Designing a nanobody against a bacterial dsDNA-mimic protein

A phenylalanine, set in a helix crowded with acidic residues, is the landmark of this binding site. It belongs to our target, a bacterial dsDNA-mimic protein, and the binder is a nanobody. Every structure and every effect on binding described here is a computer prediction, not a measurement.

Target sequence: MHDVELWSLDELCDHAFAIFEELAVDNLTASDYQAYQQHYESQSYVDLVPPGEGWEELAGTELDPQLHFEAQIGLAGEAGAPDRVLARILLSRDKDESLCHALWRGQF

Starting nanobody: EVQLVESGGGLVQPGGSLTLSCAASGFTISNAYSAWYRQAPGKKRELVAGISSSGSKKYMDSVKGRFTISRDNAKNSVYLQMNSLRAEDTAVYYCATFVLLSKDDGGKFRRLWGQGTLVTVSS

Co-folded model of the target and the binder:
């Protein structure tokens, strides 16, 4: 048995935002990026959910629901409007696993 | 209701030291990832240091060995000890934490920000 060093869920949130923020300027439309820049302090969120369908094919690997999460980064909707999901990022809690695949708004 | 308040910023000469404080109210800091970010004028905000709920710490490369993040759960506060300050450390420093909004399937988190405290390193 080997010990796996895991991100806590709050560490995984920080990791997901870091990936998003590094890559967003090159992958979001100008409109979506401007919205993020204007509203990130009050409206941005990450929602850690089980990976949706299609990720095993895209990633080329079988996924483990105890280790693998889809981080949905977006802007919260105001006054009953729906949230605006900007990216879906497949991540692993295993600190030694280099799993990172992103779909940007418009690709999903 | 919930808030973070930073303090401790100021003007200091290169090589000097400052301690930044971040006091949380309306929630318990011990159960949350907390971090210090900084933003120089016209630049992107960047992560400086973080401390997890379990106490694991991380630092950006340029501050390792000079800055220390810590948490005092009794005072519901997070600190950044900054030593050997350099001109490039000049920025507004922001405290941030993640607030859990929902526990469904892992959870939905929002970052809560303080208003920032200015650190100026100038000869």
């Amino acid at each position: 048995m080997h010990d796996v060093e895991l991100w806590s869920l709050d560490e995984l949130c920080d990791h997901a935002f870091a990936i998003f923020e590094e890559l967003a300027v090159d992958n979001l439309t100008a409109s979506d990026y401007q919205a993020y820049q204007q509203h990130y302090e009050s409206q941005s969120y990450v929602d850690l959910v089980p990976p949706g369908e299609g990720w095993e094919e895209l990633a080329g690997t079988e996924l483990d629901p105890q280790l693998h999460f889809e981080a949905q980064i977006g802007l919260a909707g105001e006054a009953g409007a729906p949230d605006r999901v900007l990216a879906r990022i497949l991540l692993s809690r295993d600190k030694d696993e280099s799993l990172c695949h992103a779909l940007w708004r418009g690709q999903f | 209701e919930v808030q973070l308040v930073e303090s401790g910023g100021g003007l200091v000469q290169p090589g000097g030291s400052l301690t930044l404080s971040c006091a949380a109210s309306g929630f318990t800091i011990s159960n949350a990832y907390s971090a210090w970010y900084r933003q120089a004028p016209g630049k992107k905000r960047e992560l400086v240091a973080g401390i997890s709920s379990s106490g694991s710490k991380k630092y950006m490369d340029s501050v390792k060995g000079r800055f220390t993040i810590s948490r005092d759960n009794a005072k519901n506060s997070v600190y950044l000890q900054m030593n050997s300050l350099r001109a490039e450390d000049t920025a507004v420093y922001y405290c941030a934490t993640f607030v859990l909004l929902s526990k469904d399937d892992g959870g939905k988190f929002r970052r809560l920000w303080g208003q920032g405290t200015l650190v100026t390193v100038s000869s």

Numbering runs sequentially along each chain, without an antibody scheme. At the start, the binder's CDR3 loop makes most of the contacts: F98 rests on target C13 and F17, while G107 and F109 form backbone hydrogen bonds with target L48 and V46. Each round alters the parent sequence, meaning the best design so far.

1. Problem: Binder Y33, in CDR1, only grazes target D14, and binder S54, in CDR2, has no lasting contact. Does predicted binding survive Y33->S and S54->V intact? Solution: Yes, and it improves greatly, so both join the parent sequence. S33 hydrogen-bonds to target D10 and D14, and V54 rests on target S8. Elsewhere, binder R45 gains a salt bridge to target E41, and binder S56 and R111 gain hydrogen bonds to target E11 and S44, respectively. A small hydroxyl side chain may let the binder settle against the acidic helix, though the two substitutions cannot be credited separately.

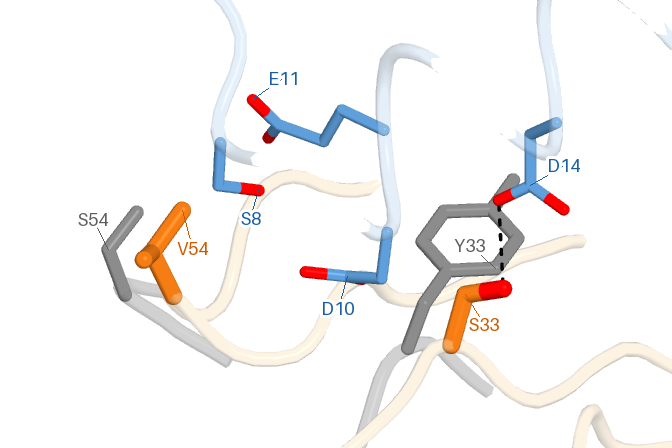
Y33->S and S54->V near target S8, D10, E11 and D14, with old side chains gray, new ones orange and target residues blue. Dashes in these pictures mark polar contacts in a single prediction; the text follows the consensus of the predictions, so the two can differ.

2. Problem: Binder S52, in CDR2, hydrogen-bonds to target E11, while G106 and G107, in CDR3, bond to the backbone of target L48. Will S52->N, G106->L and G107->M let the binder engage the target more strongly? Solution: No, it is predicted to engage far less strongly. No reliable pose emerges, so there are no new contacts to read. Bulky replacements for the glycines may obstruct the backbone pairing, or asparagine may fit poorly against target E11.

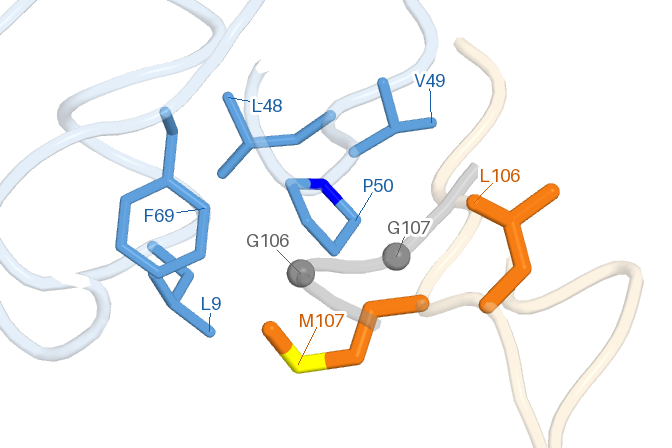
G106->L and G107->M with target L9, L48, V49, P50 and F69.

3. Problem: Binder S33 bonds to target D10 and D14, binder S52 bonds to target E11, and CDR3's D105 leans on target P50. Is binding better after S33->L, S52->R and D105->G, or not? Solution: Not. Predicted binding is much worse, and the binder cannot be placed with confidence. Losing two small hydrogen-bonding side chains beside the helix is a plausible cause.

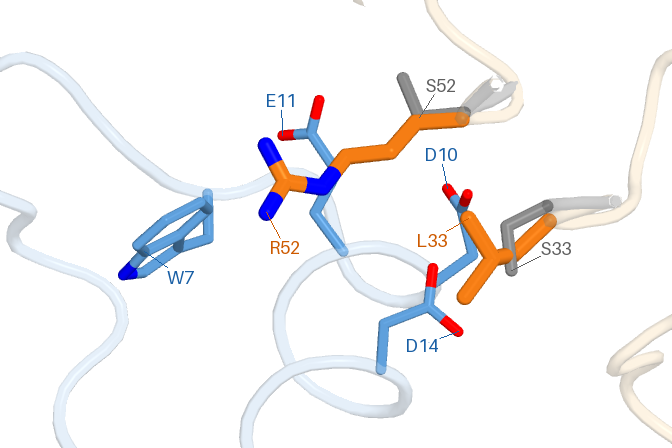
S33->L and S52->R laid onto the parent's pose, near target D10, E11 and D14.

4. Problem: Consider binder S33 alone, with its bonds to target D10 and D14. Does the nanobody bind the target better with S33->E? Solution: No, modelled binding is worse. In a different pose, E33 touches target L9 and bonds to its backbone, but lies close to target D10. Repulsion between the two negative charges probably contributes.

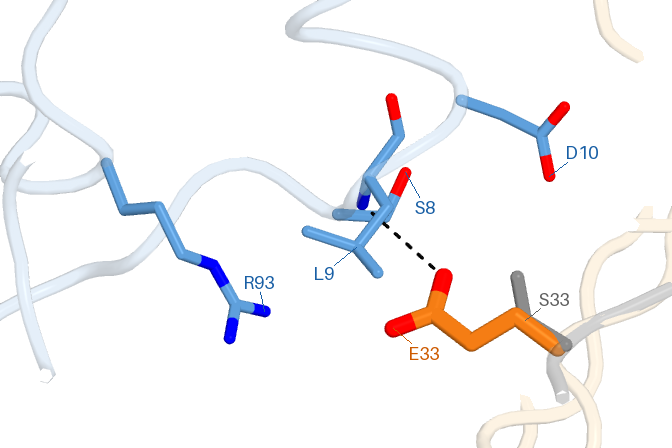
S33->E near target S8, L9, D10 and R93, with the parent laid onto the new pose.

5. Problem: Asparagine, like the binder serine that bonds to target D10 and D14, is polar and uncharged. If we introduce S33->N, should we expect the binder to improve? Solution: No, expect a decline. N33 lies against both aspartates but hydrogen-bonds to neither. Polarity alone seems insufficient, and serine's short reach may be what aligns those bonds.

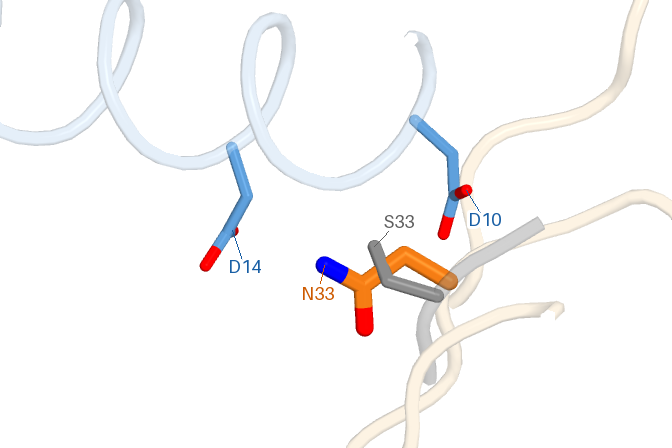
S33->N beside target D10 and D14.

6. Problem: Binder K58, in CDR2, makes only glancing contact with target D14. Does predicted binding survive K58->H intact? Solution: No, it weakens sharply. The pose shifts, H58 brushes target A79, and the links from binder S33 to target D14 and binder R45 to target E41 disappear. Histidine is mostly uncharged at neutral pH, so lysine may be supplying a longer-range attraction to this acidic surface.

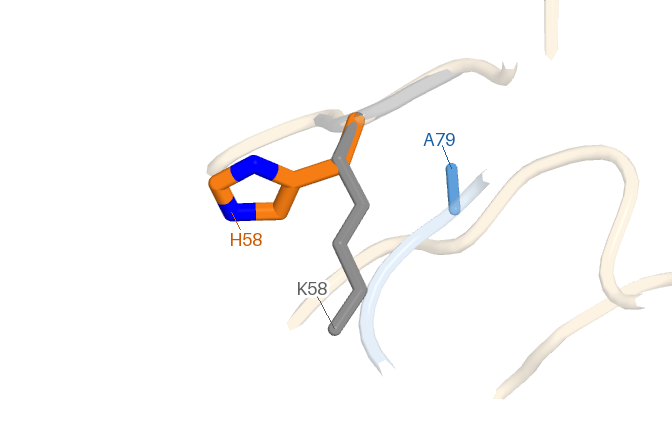
K58->H near target A79, with the parent laid onto the new pose.

7. Problem: Binder D105 sits against P50, in a target loop. Will D105->Y let the binder engage the target more strongly? Solution: No, it is predicted to engage about as strongly, and the parent sequence stands. Y105 rests on the same proline, suggesting that this contact cares little whether the side chain is acidic or aromatic.

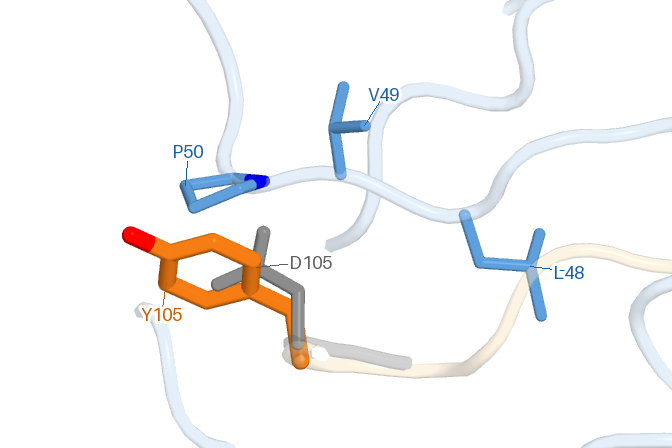
D105->Y beside target L48, V49 and P50.

8. Problem: Binder S33 bonds to target D10 and D14, while CDR3's R110 skims target S42, S44 and Y45. Is binding better after S33->R and R110->M, or not? Solution: Not better; the prediction is essentially unchanged, and neither is kept. In a shifted pose, R33 bonds to the backbone of target S42 and M110 meets target C13, while binder S52 and S56 lose their bonds to target E11. The new contacts may offset the lost ones.

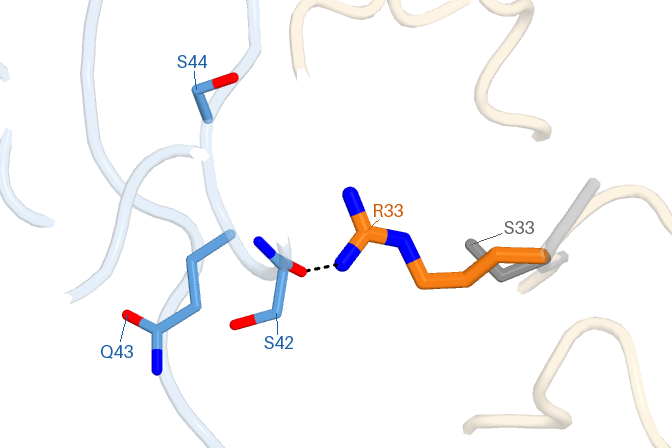
S33->R near target S42, Q43 and S44, with the parent laid onto the new pose.

9. Problem: CDR2's S53 hydrogen-bonds to target D10. In CDR3, F98 covers target C13, D14, F17 and V46, and R111 pairs with the backbone of target S44. Does the nanobody bind better with S53->K, F98->K and R111->S? Solution: No, predicted binding is far worse, with no dependable pose. Putting a charge into the largely nonpolar patch beneath F98 is one likely cost, although any of the substitutions could contribute.

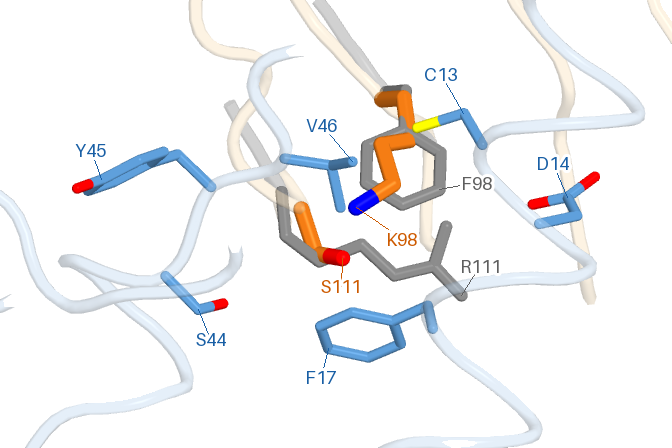
F98->K and R111->S laid onto the parent's pose, near target C13, F17, S44 and V46.

10. Problem: Binder K108, in CDR3, lies across target Y45 and D47 and forms a salt bridge with target D83. If we introduce K108->R, should we expect an improvement? Solution: No, expect a steep decline. R108 keeps those contacts and adds a salt bridge to target D47, and binder F109 reaches target L9. However, backbone hydrogen bonds from binder S33 to target D10 and binder G106 to target L48 are lost. The larger charged group may disturb the binder's seating, but the contacts do not explain so large a drop.

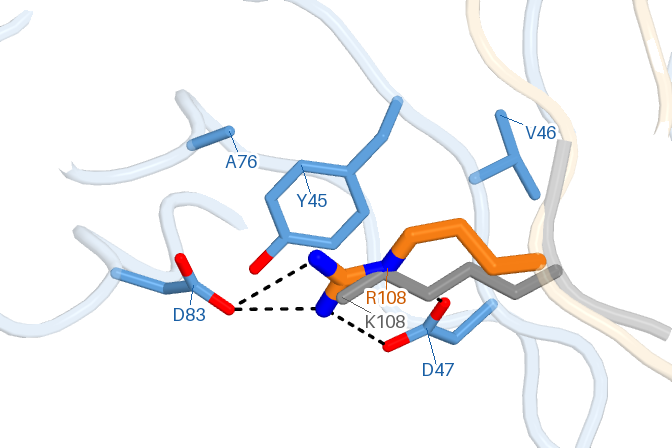
K108->R among target Y45, D47, A76 and D83.

11. Problem: Binder S52 bonds to target E11, binder F98 covers the patch around target F17, and binder R111 pairs with target S44. Does predicted binding survive S52->R, F98->I and R111->Y intact? Solution: No, it weakens greatly, and the binder's placement is uncertain. As in round 3, arginine may be too long for position 52, but its effect is not isolated.

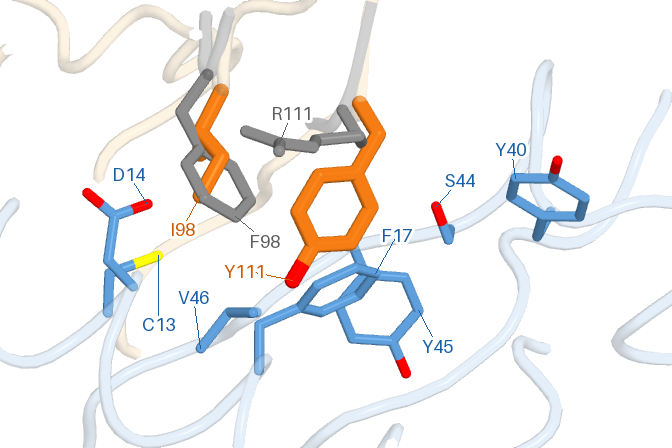
F98->I and R111->Y laid onto the parent's pose, near target C13, F17, Y40 and S44.

12. Problem: Binder G107 holds target L48 through a bond between their backbones. Will G107->A let the binder engage the target more strongly? Solution: Yes, it is predicted to engage more strongly, and A107 enters the parent sequence. The bond remains, and binder A107 and F109 both now touch target L9. Binder F98 loses contact with target D14, and binder G106 loses its bond to target L48. The added methyl group probably fills a small nonpolar space beside L9, outweighing those losses.

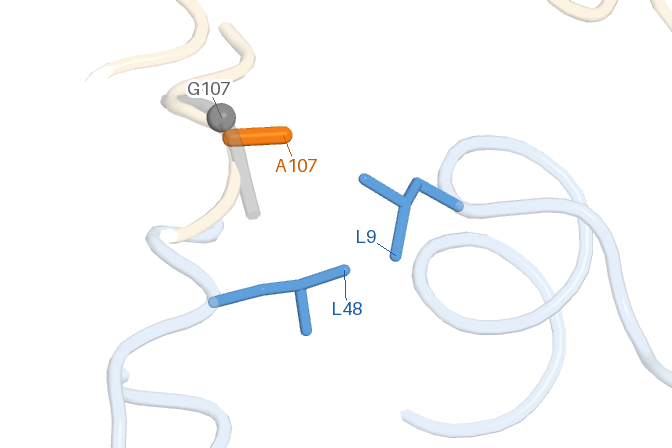
G107->A beside target L9 and L48.

13. Problem: Binder S52 still bonds to target E11, and binder F98 rests on target C13, F17 and V46. Is binding better after S52->K and F98->N, or not? Solution: Not. Computed binding is much worse. The binder adopts another pose, in which K52 has no stable partner and N98 hydrogen-bonds to target D10. That bond seems a poor exchange for the original nonpolar packing and the serine's hold on target E11.

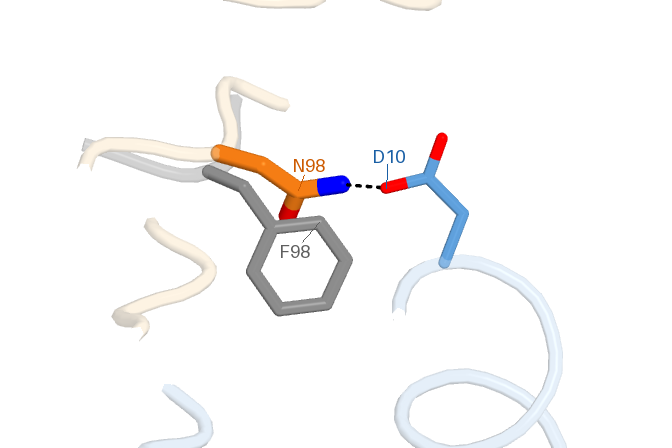
F98->N near target D10, with the parent laid onto the new pose.

14. Problem: CDR1's A32 grazes target D10, CDR2's S56 bonds to target E11, and CDR3's F98 contacts target C13, F17 and V46. Does the nanobody bind better with A32->G, S56->N and F98->L? Solution: Yes, predicted binding is better, and all three join the parent sequence. G32 still only grazes target D10, N56 keeps the bond to target E11, and L98 sits on target D10 and F17. Binder V54 presses on target S8, while binder R111 trades packing against target S44 for contact with F17 and a salt bridge to E21. Leucine, smaller but still nonpolar, may make room for that arginine, though no substitution here is tested alone.

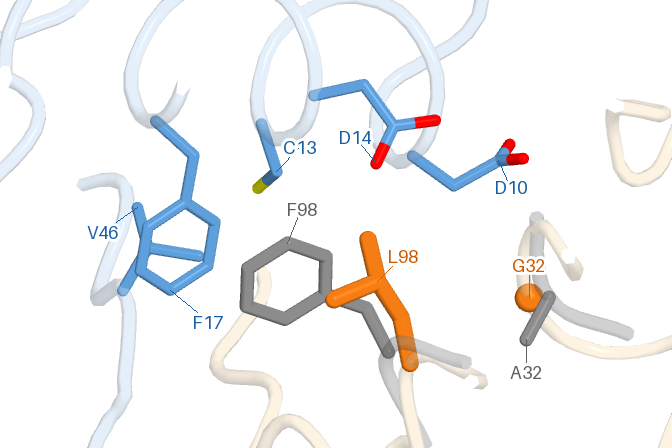
F98->L and A32->G with target D10, C13, F17 and V46.

15. Problem: Binder G32 scarcely reaches target D10, and binder N56 bonds to target E11. If we introduce G32->N and N56->K, should we expect the binder to improve? Solution: No, expect a large decline. N32 stays marginal, while K56 gives up the bond and lies near target K95. Binder L98 gains contact with target C13, but packing against target S8, L9 and P50 is lost. Repulsion between the lysines is a likely factor, since even an acidic target has positive spots.

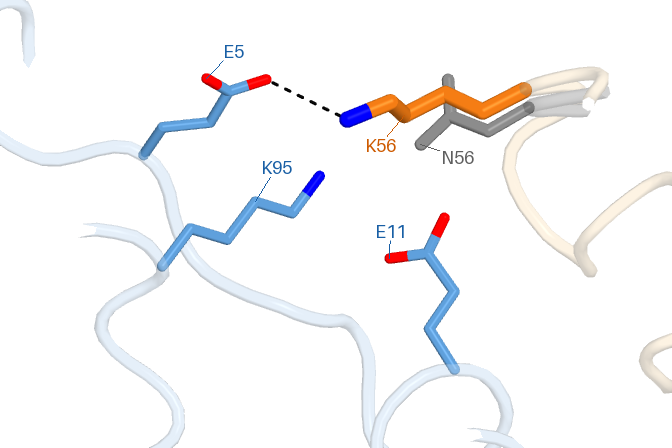
N56->K near target E5, E11 and K95.

16. Problem: Binder K108 lies on target Y45 and D47 and forms a salt bridge with D83. Binder R111 touches target F17, bridges to E21 and bonds to the backbone of S44. Does predicted binding survive K108->F and R111->H intact? Solution: No, it weakens severely. F108 still rests on target Y45 and D47, H111 keeps target F17 and adds a hydrogen bond to S44, and binder R45 gains contact with target Y40. Both salt bridges are gone, however, and the added contacts apparently cannot replace them.

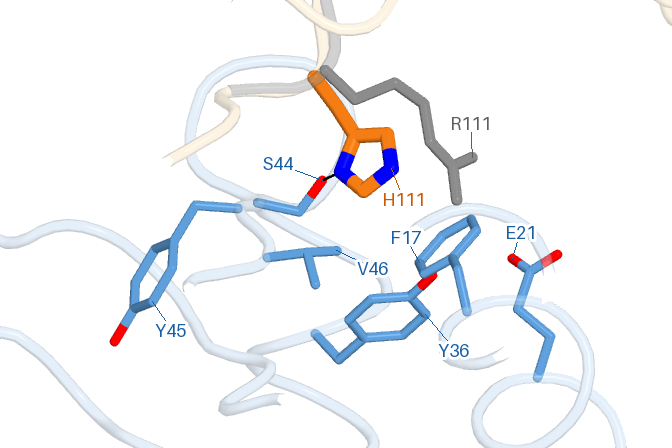
R111->H among target F17, E21, Y36 and S44.

The best design overall comes from round 14 and is predicted to bind far better than the starting nanobody. It carries A32->G, Y33->S, S54->V, S56->N, F98->L and G107->A.

Final sequence: EVQLVESGGGLVQPGGSLTLSCAASGFTISNGSSAWYRQAPGKKRELVAGISSVGNKKYMDSVKGRFTISRDNAKNSVYLQMNSLRAEDTAVYYCATLVLLSKDDGAKFRRLWGQGTLVTVSS

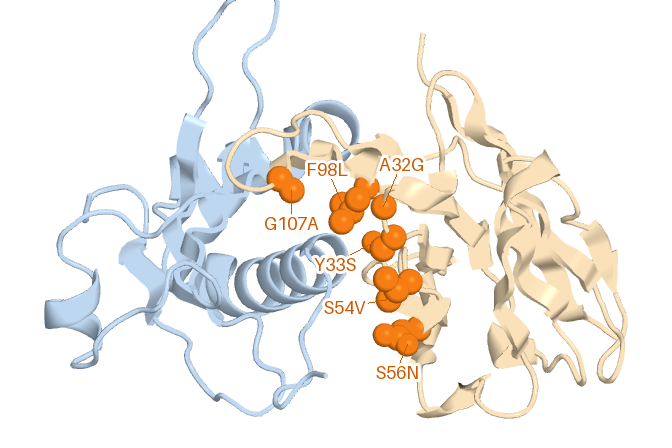
The whole final complex, with the target pale blue, the binder pale orange and side chains that differ from the start as orange spheres.

Along the target's strand, the predictions favor backbone pairing, with binder A107, F109 and R111 bonded to target L48, V46 and S44. They favor a small nonpolar side chain at binder position 107 beside target L9, lysine at 108 reaching target D83, and arginine at 111 reaching target E21. Against target F17, binder position 98 appears suited to leucine or phenylalanine. The binder's framework adds support through W113 on target Y40 and E41, and through the salt bridge from R45 to that same glutamate.

Facing target D10, E11 and D14, the predictions favor compact, neutral hydrogen-bonding residues: serine at binder positions 33, 52 and 53, and asparagine or serine at 56, with V54 resting nearby on target S8. They disfavor glutamate or asparagine at binder position 33, histidine in place of K58, and even arginine in place of K108. With less certainty, because these substitutions come in groups, they also argue against enlarging S52, adding bulk at 106 and 107, making 98 polar, placing lysine at 56, and giving up the salt bridges of CDR3.